# Varying an antibody against a translation elongation factor-like protein

The surface this antibody covers is a patch of strands and loops on a translation elongation factor-like protein from Anaerolineaceae. Exposed hydrophobic side chains lie there among polar and charged ones.

Target sequence: MEGKKVGEVVHYYDRISVAVIDVRGALKIGDTVHFLGHGSDFQQSISSMQIENEPILQANLGDMIALKTIKPVKRGTTLYVITD

Starting antibody Fv: VH: EVQLQQSGAEVVRSGASVKLSCTASGFTISSYEMHWVKQRPEKGLEWIGWILPGRGAFYVPKFQGKATMTADTSSNTAYLQLSSLTSEDTAVYYCNAFKDNFGNIYDYWGQGTLVTVSA VL: DIVMTQSQKFMSTSVGDRVSITCKASQNVYNFLAWYQQKPGQSPKLMIYSATSRYTGVPDRFTGSGSGTDFTLTISNMQSEDLADYFCQQHIEVHRTFGAGTKLELK

Here is the predicted structure of the unmutated complex.
């Protein structure tokens, strides 16, 4: 898979479709991310993301972010940033 | 009470610049996405972009170089500057404050500012 | 860019009617779809978010439905204060885009 690993899902709030992600590499608003593993294999654009309910433009190693996903994801699902 | 108060109507010459303001009361803009939207009669709504006060901004490509969004958190005010004005820039400009606090949606709009570009 | 198409530019209706306004996305936006109401001389007001969820204070006669590419805003028991322009908007991508609007007019 062509892409850089940027994080891992650590929790999912099903009712509001929000994944909590432990960030392991840089990602930013406008990136396309690939959720892969534990039954997930899909891509989506990052149109918004938050740290502790505050909107942010960029996340880096060590951040714990929330973002809304187009499909449910399980804990342990890996995120990759896709480059064209 | 929550309010976004926008600056008054502007009549400006073609080629000039204008800076519009949007001042919030009842909430702090630093916790919100501050959006700007252009509306022309018959053209509908066009999203210009959004600014996260103190953090940065994102612009639609057609507005890069045309629009500059800034914010001053000490005055709780967002700004939109439009440069090199042409007749295509004549429109009403809205500011919008948006926050999705994990399912709790907050969506506030200013009253709009009419910009009229004269020859 | 994702194009949002509202094929009906104008709709004539009467108080008490059931009105359905449609919106079609050029690609799958899942449920990342909002509906806005705008009355003459006023700013837009959020009515529906996440395709089906009513914003605070919106009467329950407003119902959002659909997912993916085809969306509908339905007004049951149409009231005179519901005469307005209605716009759909997608936010699945950073570049939000709006439909061109559907204007409700009283017969």
């Amino acid at each position: 898979m062509e892409g850089k690993k940027v994080g891992e899902v650590v929790h999912y709030y099903d009712r509001i479709s929000v994944a909590v992600i432990d960030v392991r590499g840089a990602l930013k608003i406008g990136d396309t991310v690939h959720f892969l593993g534990h039954g997930s294999d899909f891509q989506q654009s990052i149109s918004s993301m938050q740290i502790e309910n505050e909107p942010i433009l960029q996340a880096n190693l060590g951040d714990m972010i929330a973002l809304k996903t187009i499909k449910p994801v399980k804990r342990g699902t890996t995120l990759y940033v896709i480059t064209d | 009470e929550v309010q976004l108060q926008q600056s008054g109507a502007e009549v400006v010459r073609s080629g000039a610049s204008v800076k519009l303001s949007c001042t919030a009361s009842g909430f702090t803009i630093s916790s919100y996405e501050m959006h700007w939207v252009k509306q022309r009669p018959e053209k509908g709504l066009e999203w210009i972009g959004w600014i996260l006060p103190g953090r940065g901004a994102f612009y639609v490509p057609k507005f890069q170089g045309k629009a500059t969004m800034t914010a001053d958190t000490s005055s709780n005010t967002a700004y939109l500057q439009l440069s090199s004005l042409t007749s295509e820039d004549t429109a009403v400009y809205y500011c919008n404050a948006f926050k999705d606090n994990f399912g709790n949606i907050y969506d506030y709009w200013g009253q709009g500012t009419l910009v009229t570009v004269s020859a | 860019d994702i194009v949002m198409t509202q094929s009906q530019k104008f709709m004539s209706t009467s108080v008490g009617d059931r009105v359905s306004i449609t919106c079609k996305a050029s690609q799958n936006v899942y449920n990342f779809l909002a509906w806005y109401q705008q009355k003459p001389g006023q700013s837009p007001k959020l009515m529906i978010y996440s395709a089906t969820s009513r914003y605070t204070g919106v009467p329950d006669r407003f119902t959002g439905s659909g997912s993916g590419t085809d969306f509908t805003l339905t007004i049951s028991n149409m009231q005179s204060e519901d005469l307005a322009d209605y716009f759909c908007q997608q936010h699945i991508e950073v570049h939000r885009t709006f439909g061109a609007g559907t204007k409700l007019e009283l017969k």

All structures and binding effects here are computed, not measured. H: and L: mark the antibody's heavy and light chains, and residues without a prefix belong to the target. Numbering is sequential along each chain. Each variant is built on, and compared with, the best design so far: the incumbent.

## H:R55F

In CDR-H2, H:R55 hydrogen-bonds to the backbone of P55. Looking at H:R55F, the predicted binding verdict is unfavorable. The phenylalanine rests against L57 and contacts form elsewhere, but the hydrogen bond disappears and H:E33 leaves P55. The new contacts apparently cannot repay those losses.

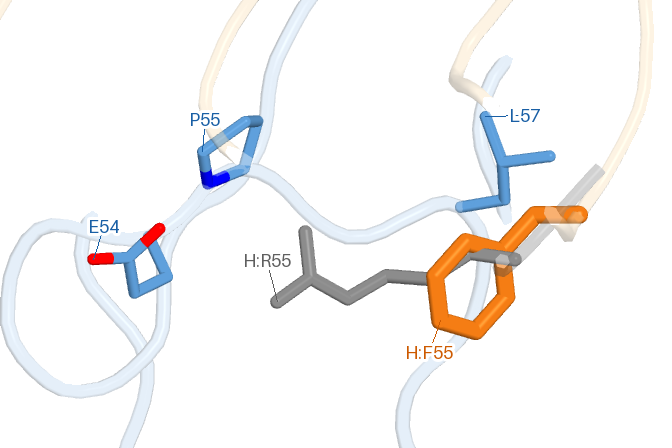
H:R55F, with the old side chain in gray, the new one in orange, and target residues E54, P55 and L57 in blue. Throughout, dashed lines are the polar contacts of just the one model drawn; the text follows the consensus of the predictions, so the two can differ.

## H:S31H

H:S31, in CDR-H1, hydrogen-bonds to E54. The short version for H:S31H: better predicted binding. Histidine keeps the bond and also lies against E54, while H:K99 gains a salt bridge to the same glutamate. Fuller engagement of this acid probably explains the gain. The variant becomes the incumbent.

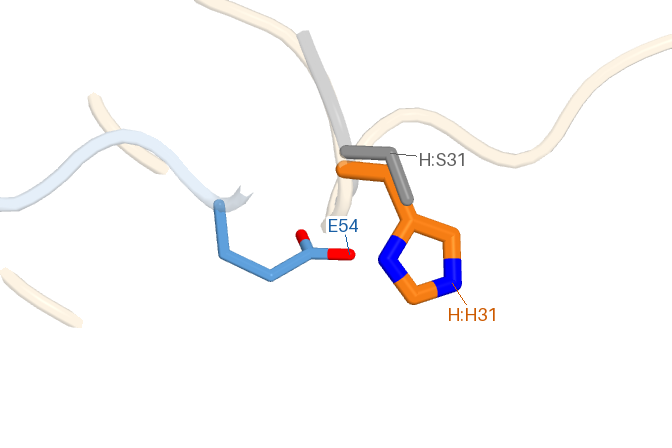
H:S31H beside target residue E54.

## L:V94Y

The binder is altered by L:V94Y in CDR-L3, where valine touches I29. Its modelled grip is thereby loosened. Tyrosine reaches I29, G30 and S47, but L:R96 loses its hydrogen bond to the S47 backbone and H:E33 loses P55. The bulky ring may shift how the antibody sits.

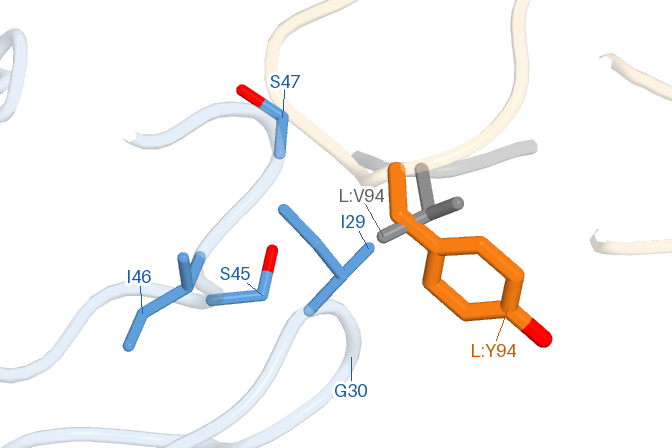
L:V94Y with I29, G30, S45, I46 and S47.

## L:F32E

The CDR-L1 ring of L:F32 lies across K68, T69 and I70. For L:F32E, the computed verdict is unfavorable. Glutamate forms a salt bridge with K68, but the packing is gone, as is the backbone hydrogen bond from L:H91 to S47. A charge pair seems a poor trade for broad nonpolar contact here.

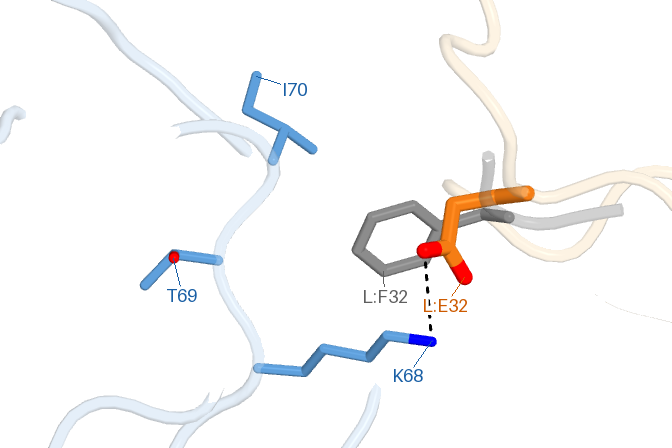
L:F32E facing K68, T69 and I70.

## H:W50L + H:R55F

In CDR-H2, H:W50 covers I29 and L57, and H:R55 bonds to the P55 backbone. The short version for H:W50L + H:R55F: far worse predicted binding. Leucine only grazes L57, and phenylalanine finds no lasting partner. Weakening both contacts together may be the problem, though neither substitution can take sole blame.

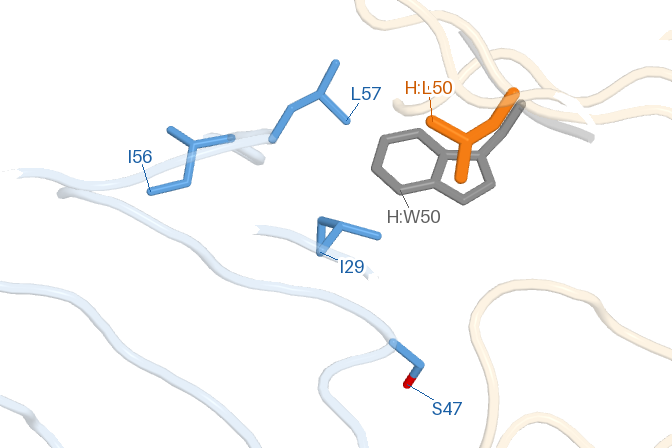
H:W50L with I29, S47, I56 and L57.

## H:K99R

H:K99R alters a CDR-H3 lysine that pairs with E54 and hydrogen-bonds to the N53 backbone. The predicted grip tightens. Arginine keeps the salt bridge, yet this position, H:N101 and H:F102 all lose contacts with N53. Its broad guanidinium group may suit E54 better, but the contacts alone do not explain the gain. The substitution is carried forward.

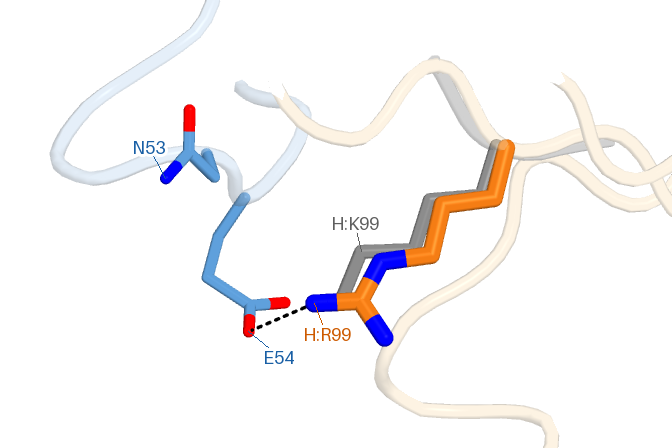
H:K99R near N53 and E54.

## H:G103V + L:H91A

H:G103 in CDR-H3 brushes I16, while L:H91 in CDR-L3 bonds to S47 through its backbone. Looking at H:G103V + L:H91A, the predicted verdict is unfavorable. Alanine keeps that bond, and valine makes no stable contact. H:F102 trades Y13 for V18 and Q50, and H:D100 gains a salt bridge to K68. A rearranged CDR-H3 could be responsible, but the substitutions' effects cannot be separated.

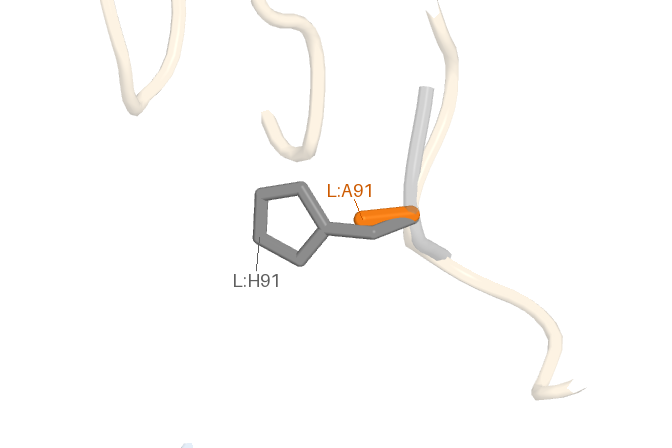
A close-up of L:H91A.

## H:F102H

H:F102, in CDR-H3, nestles against Y13 and I16. The short version for H:F102H: binding is expected to worsen. Histidine merely skims R15, I16 and N53, suggesting that a smaller, more polar ring is a poor match for this hydrophobic spot.

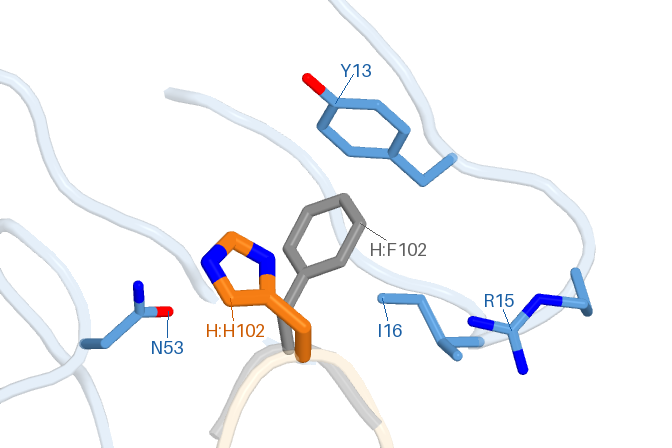
H:F102H among Y13, R15, I16 and N53.

## L:N31F + L:E93I

The binder is altered by L:N31F + L:E93I. The CDR-L1 asparagine has no consistent partner, and the CDR-L3 glutamate lightly touches S45 and S47. The modelled grip tightens, and both substitutions join the incumbent.

L:F31 settles against S17, K68 and I70, H:D100 gains a salt bridge to K68, and L:I93 stays peripheral. The contacts point toward the new ring as the cause, although neither substitution is tested alone.

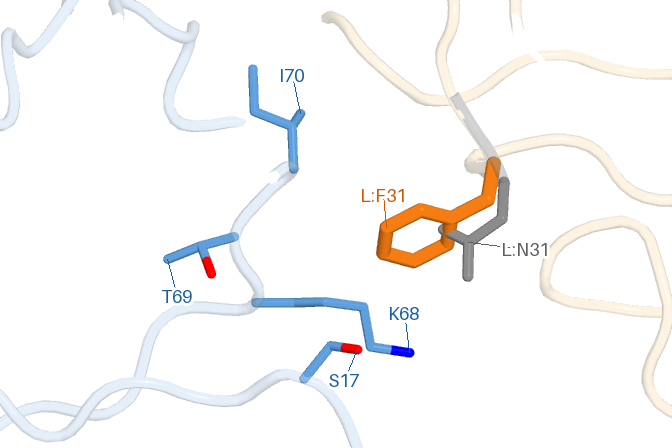
L:N31F with S17, K68, T69 and I70.

## H:W50I

H:W50 still lies over I29 and L57. For H:W50I, the computed binding verdict is neutral, and the incumbent stays. Isoleucine makes no persistent contact, so the contacts do not explain this tolerance. The tryptophan may contribute less than its size suggests, at least with H:R55 present.

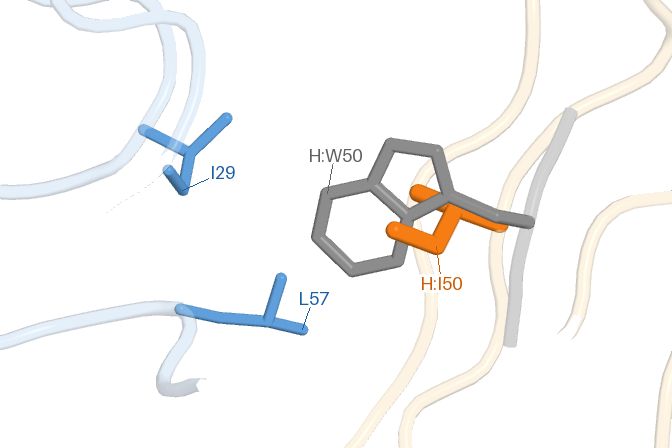
H:W50I with I29 and L57.

## L:F32L + L:I92H

L:F32 spans K68, T69 and I70, while L:I92 in CDR-L3 now only grazes S45, S47 and I70. The short version for L:F32L + L:I92H: worse predicted binding. Histidine keeps the same faint contacts, but leucine hardly reaches K68 and I70. Lost aromatic packing is a plausible cause, though the histidine may share the blame.

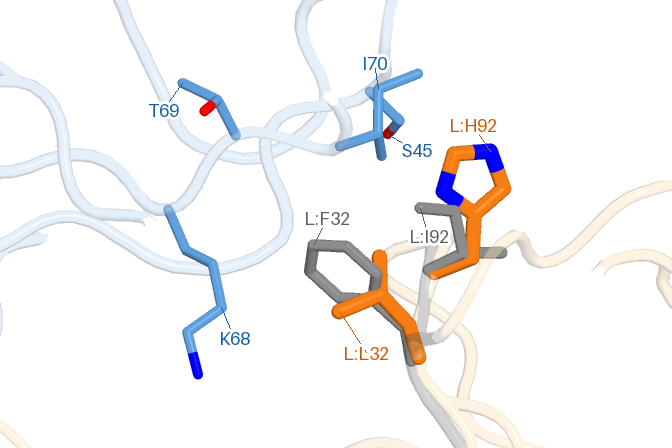
L:F32L + L:I92H with S45, K68, T69 and I70.

## H:E33T + L:F31Y

H:E33T + L:F31Y replaces a CDR-H1 glutamate resting on P55 and the ring covering S17, K68 and I70. The predicted grip loosens. Threonine scarcely meets P55. Tyrosine gives up S17 but lies along K68, T69 and I70, hydrogen-bonding to the T69 backbone. From this pair alone, the cost cannot be assigned to either.

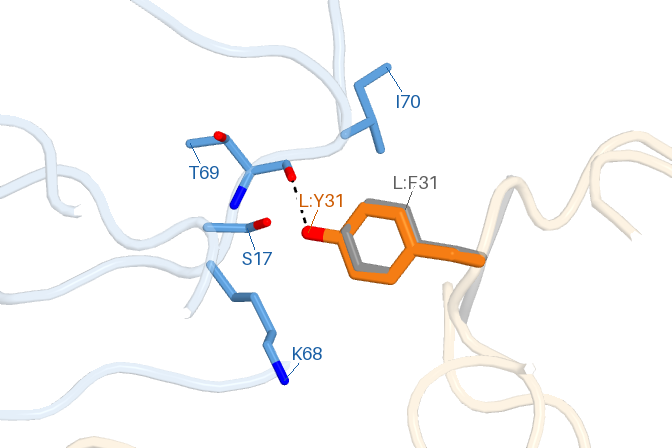
L:F31Y beside S17, K68, T69 and I70.

## L:I92G

L:I92 makes only glancing contact with S45, S47 and I70. Looking at L:I92G, the predicted verdict is unfavorable. Glycine just brushes S45, and L:F32 loses T69. The isoleucine may brace that ring, or glycine may leave the loop too flexible.

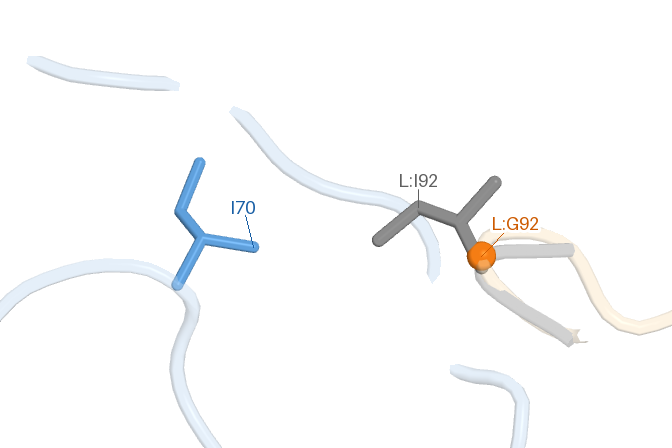
L:I92G near I70.

## H:D100G

In CDR-H3, H:D100 forms a salt bridge with K68 and bonds to Q50 through its backbone. The short version for H:D100G: far worse predicted binding. The backbone bond survives, but the salt bridge goes. H:R99 picks up the N53 backbone, and H:F102 meets V18 and A66. Both the missing charge and a more mobile loop could contribute.

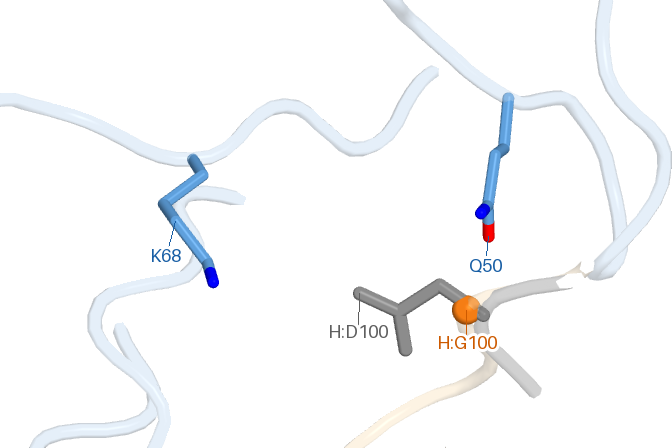
H:D100G with Q50 and K68.

## L:F32S

The binder is altered by L:F32S, at the ring over K68, T69 and I70. Its modelled grip is thereby greatly loosened. Serine holds no lasting contact, and neighboring L:F31 loses K68 and I70 too. L:F32 therefore seems both to cover the target and to position its neighbor.

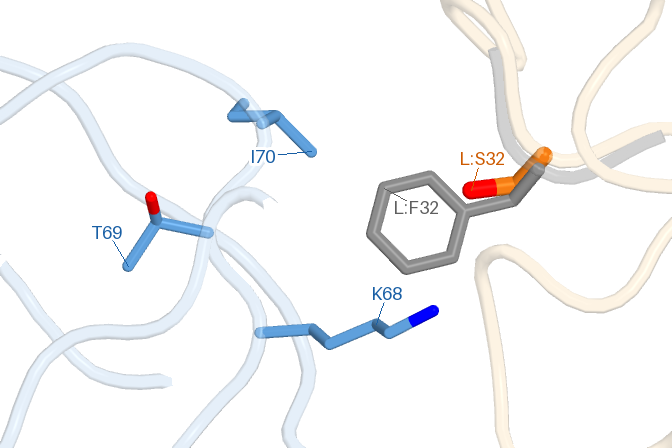
L:F32S with K68, T69 and I70.

## L:F31Y

L:F31 sits against S17, K68 and I70. For L:F31Y alone, the computed verdict is neutral, and phenylalanine stays. Tyrosine again exchanges S17 for packing and a hydrogen bond at T69, apparently an even trade. This implicates H:E33T, with its weaker P55 contact, in the earlier pair's decline.

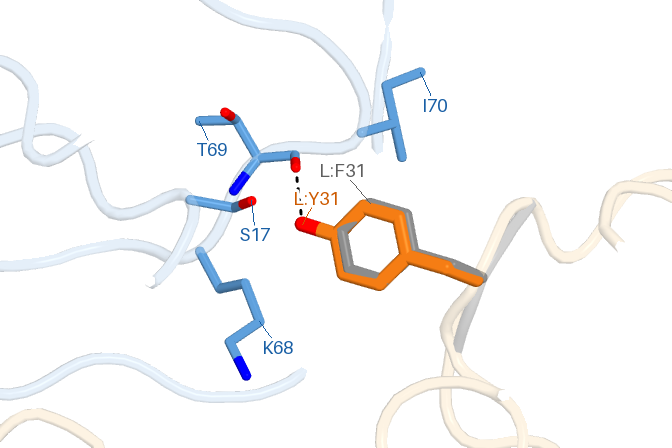
L:F31Y with S17, K68, T69 and I70.

## H:G56S

H:G56, in CDR-H2, lightly touches L57. The short version for H:G56S: binding is expected to worsen. Serine touches L57 just as lightly, so the contacts offer no explanation. The loop may need a backbone shape that glycine adopts more easily.

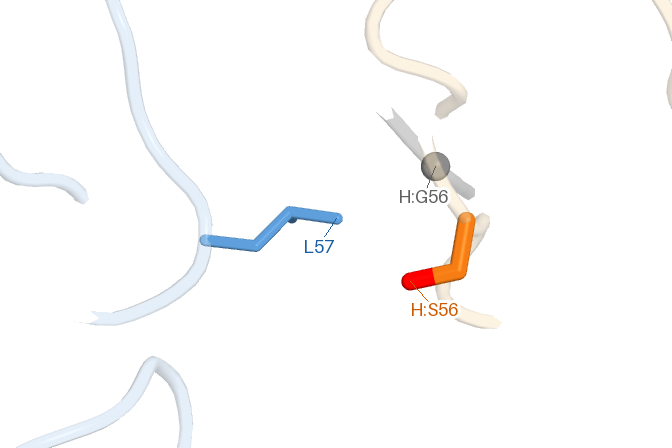
H:G56S near L57.

## L:I93L

L:I93L alters a CDR-L3 residue that skims S45 and S47. The predicted grip stays about as it was. Leucine makes the same marginal contacts, suggesting that branching matters little here. The incumbent keeps isoleucine.

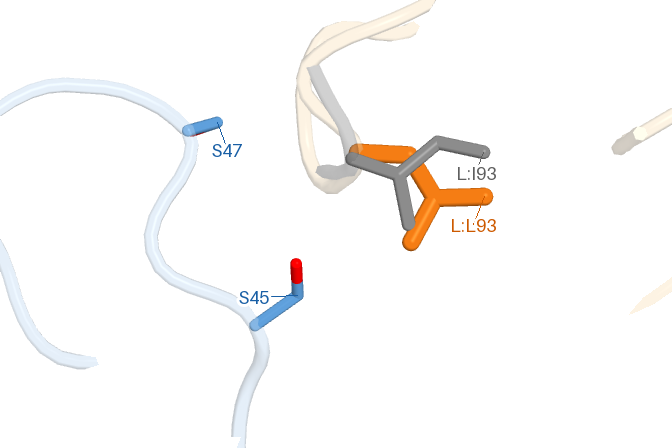
L:I93L beside S45 and S47.

## H:S31H + H:K99R + L:N31F + L:E93I

The best design overall carries these four substitutions. It is predicted to bind far better than the starting antibody, and its interface is modelled with confidence.

Final sequence: VH: EVQLQQSGAEVVRSGASVKLSCTASGFTISHYEMHWVKQRPEKGLEWIGWILPGRGAFYVPKFQGKATMTADTSSNTAYLQLSSLTSEDTAVYYCNAFRDNFGNIYDYWGQGTLVTVSA VL: DIVMTQSQKFMSTSVGDRVSITCKASQNVYFFLAWYQQKPGQSPKLMIYSATSRYTGVPDRFTGSGSGTDFTLTISNMQSEDLADYFCQQHIIVHRTFGAGTKLELK

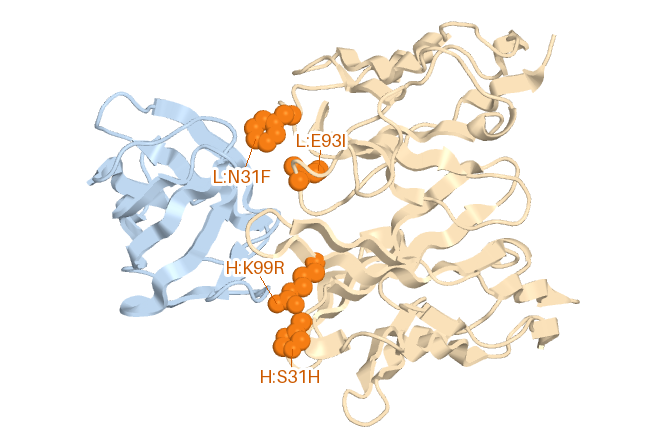
The final complex, with the target in pale blue, the binder in pale orange, and side chains that differ from the start as orange spheres.

## What this target wants

Around K68, T69 and I70, the predictions favor aromatic cover with an acid nearby: phenylalanine at L:32, phenylalanine or tyrosine at L:31, and aspartate at H:100 to pair with K68. At E54, they favor histidine at H:31 and arginine at H:99. P55 appears best served by arginine at H:55 bonding to its backbone and glutamate at H:33 lying against it. Y13 and I16 suit a hydrophobic ring at H:102.

The predictions tolerate isoleucine at H:50 and leucine at L:93. They argue against small or acidic residues at L:32, tyrosine at L:94, and changing H:W50 to leucine together with H:R55 to phenylalanine. They also favor keeping L:I92 and H:G56, which scarcely reach the target but may hold the contacting loops in shape.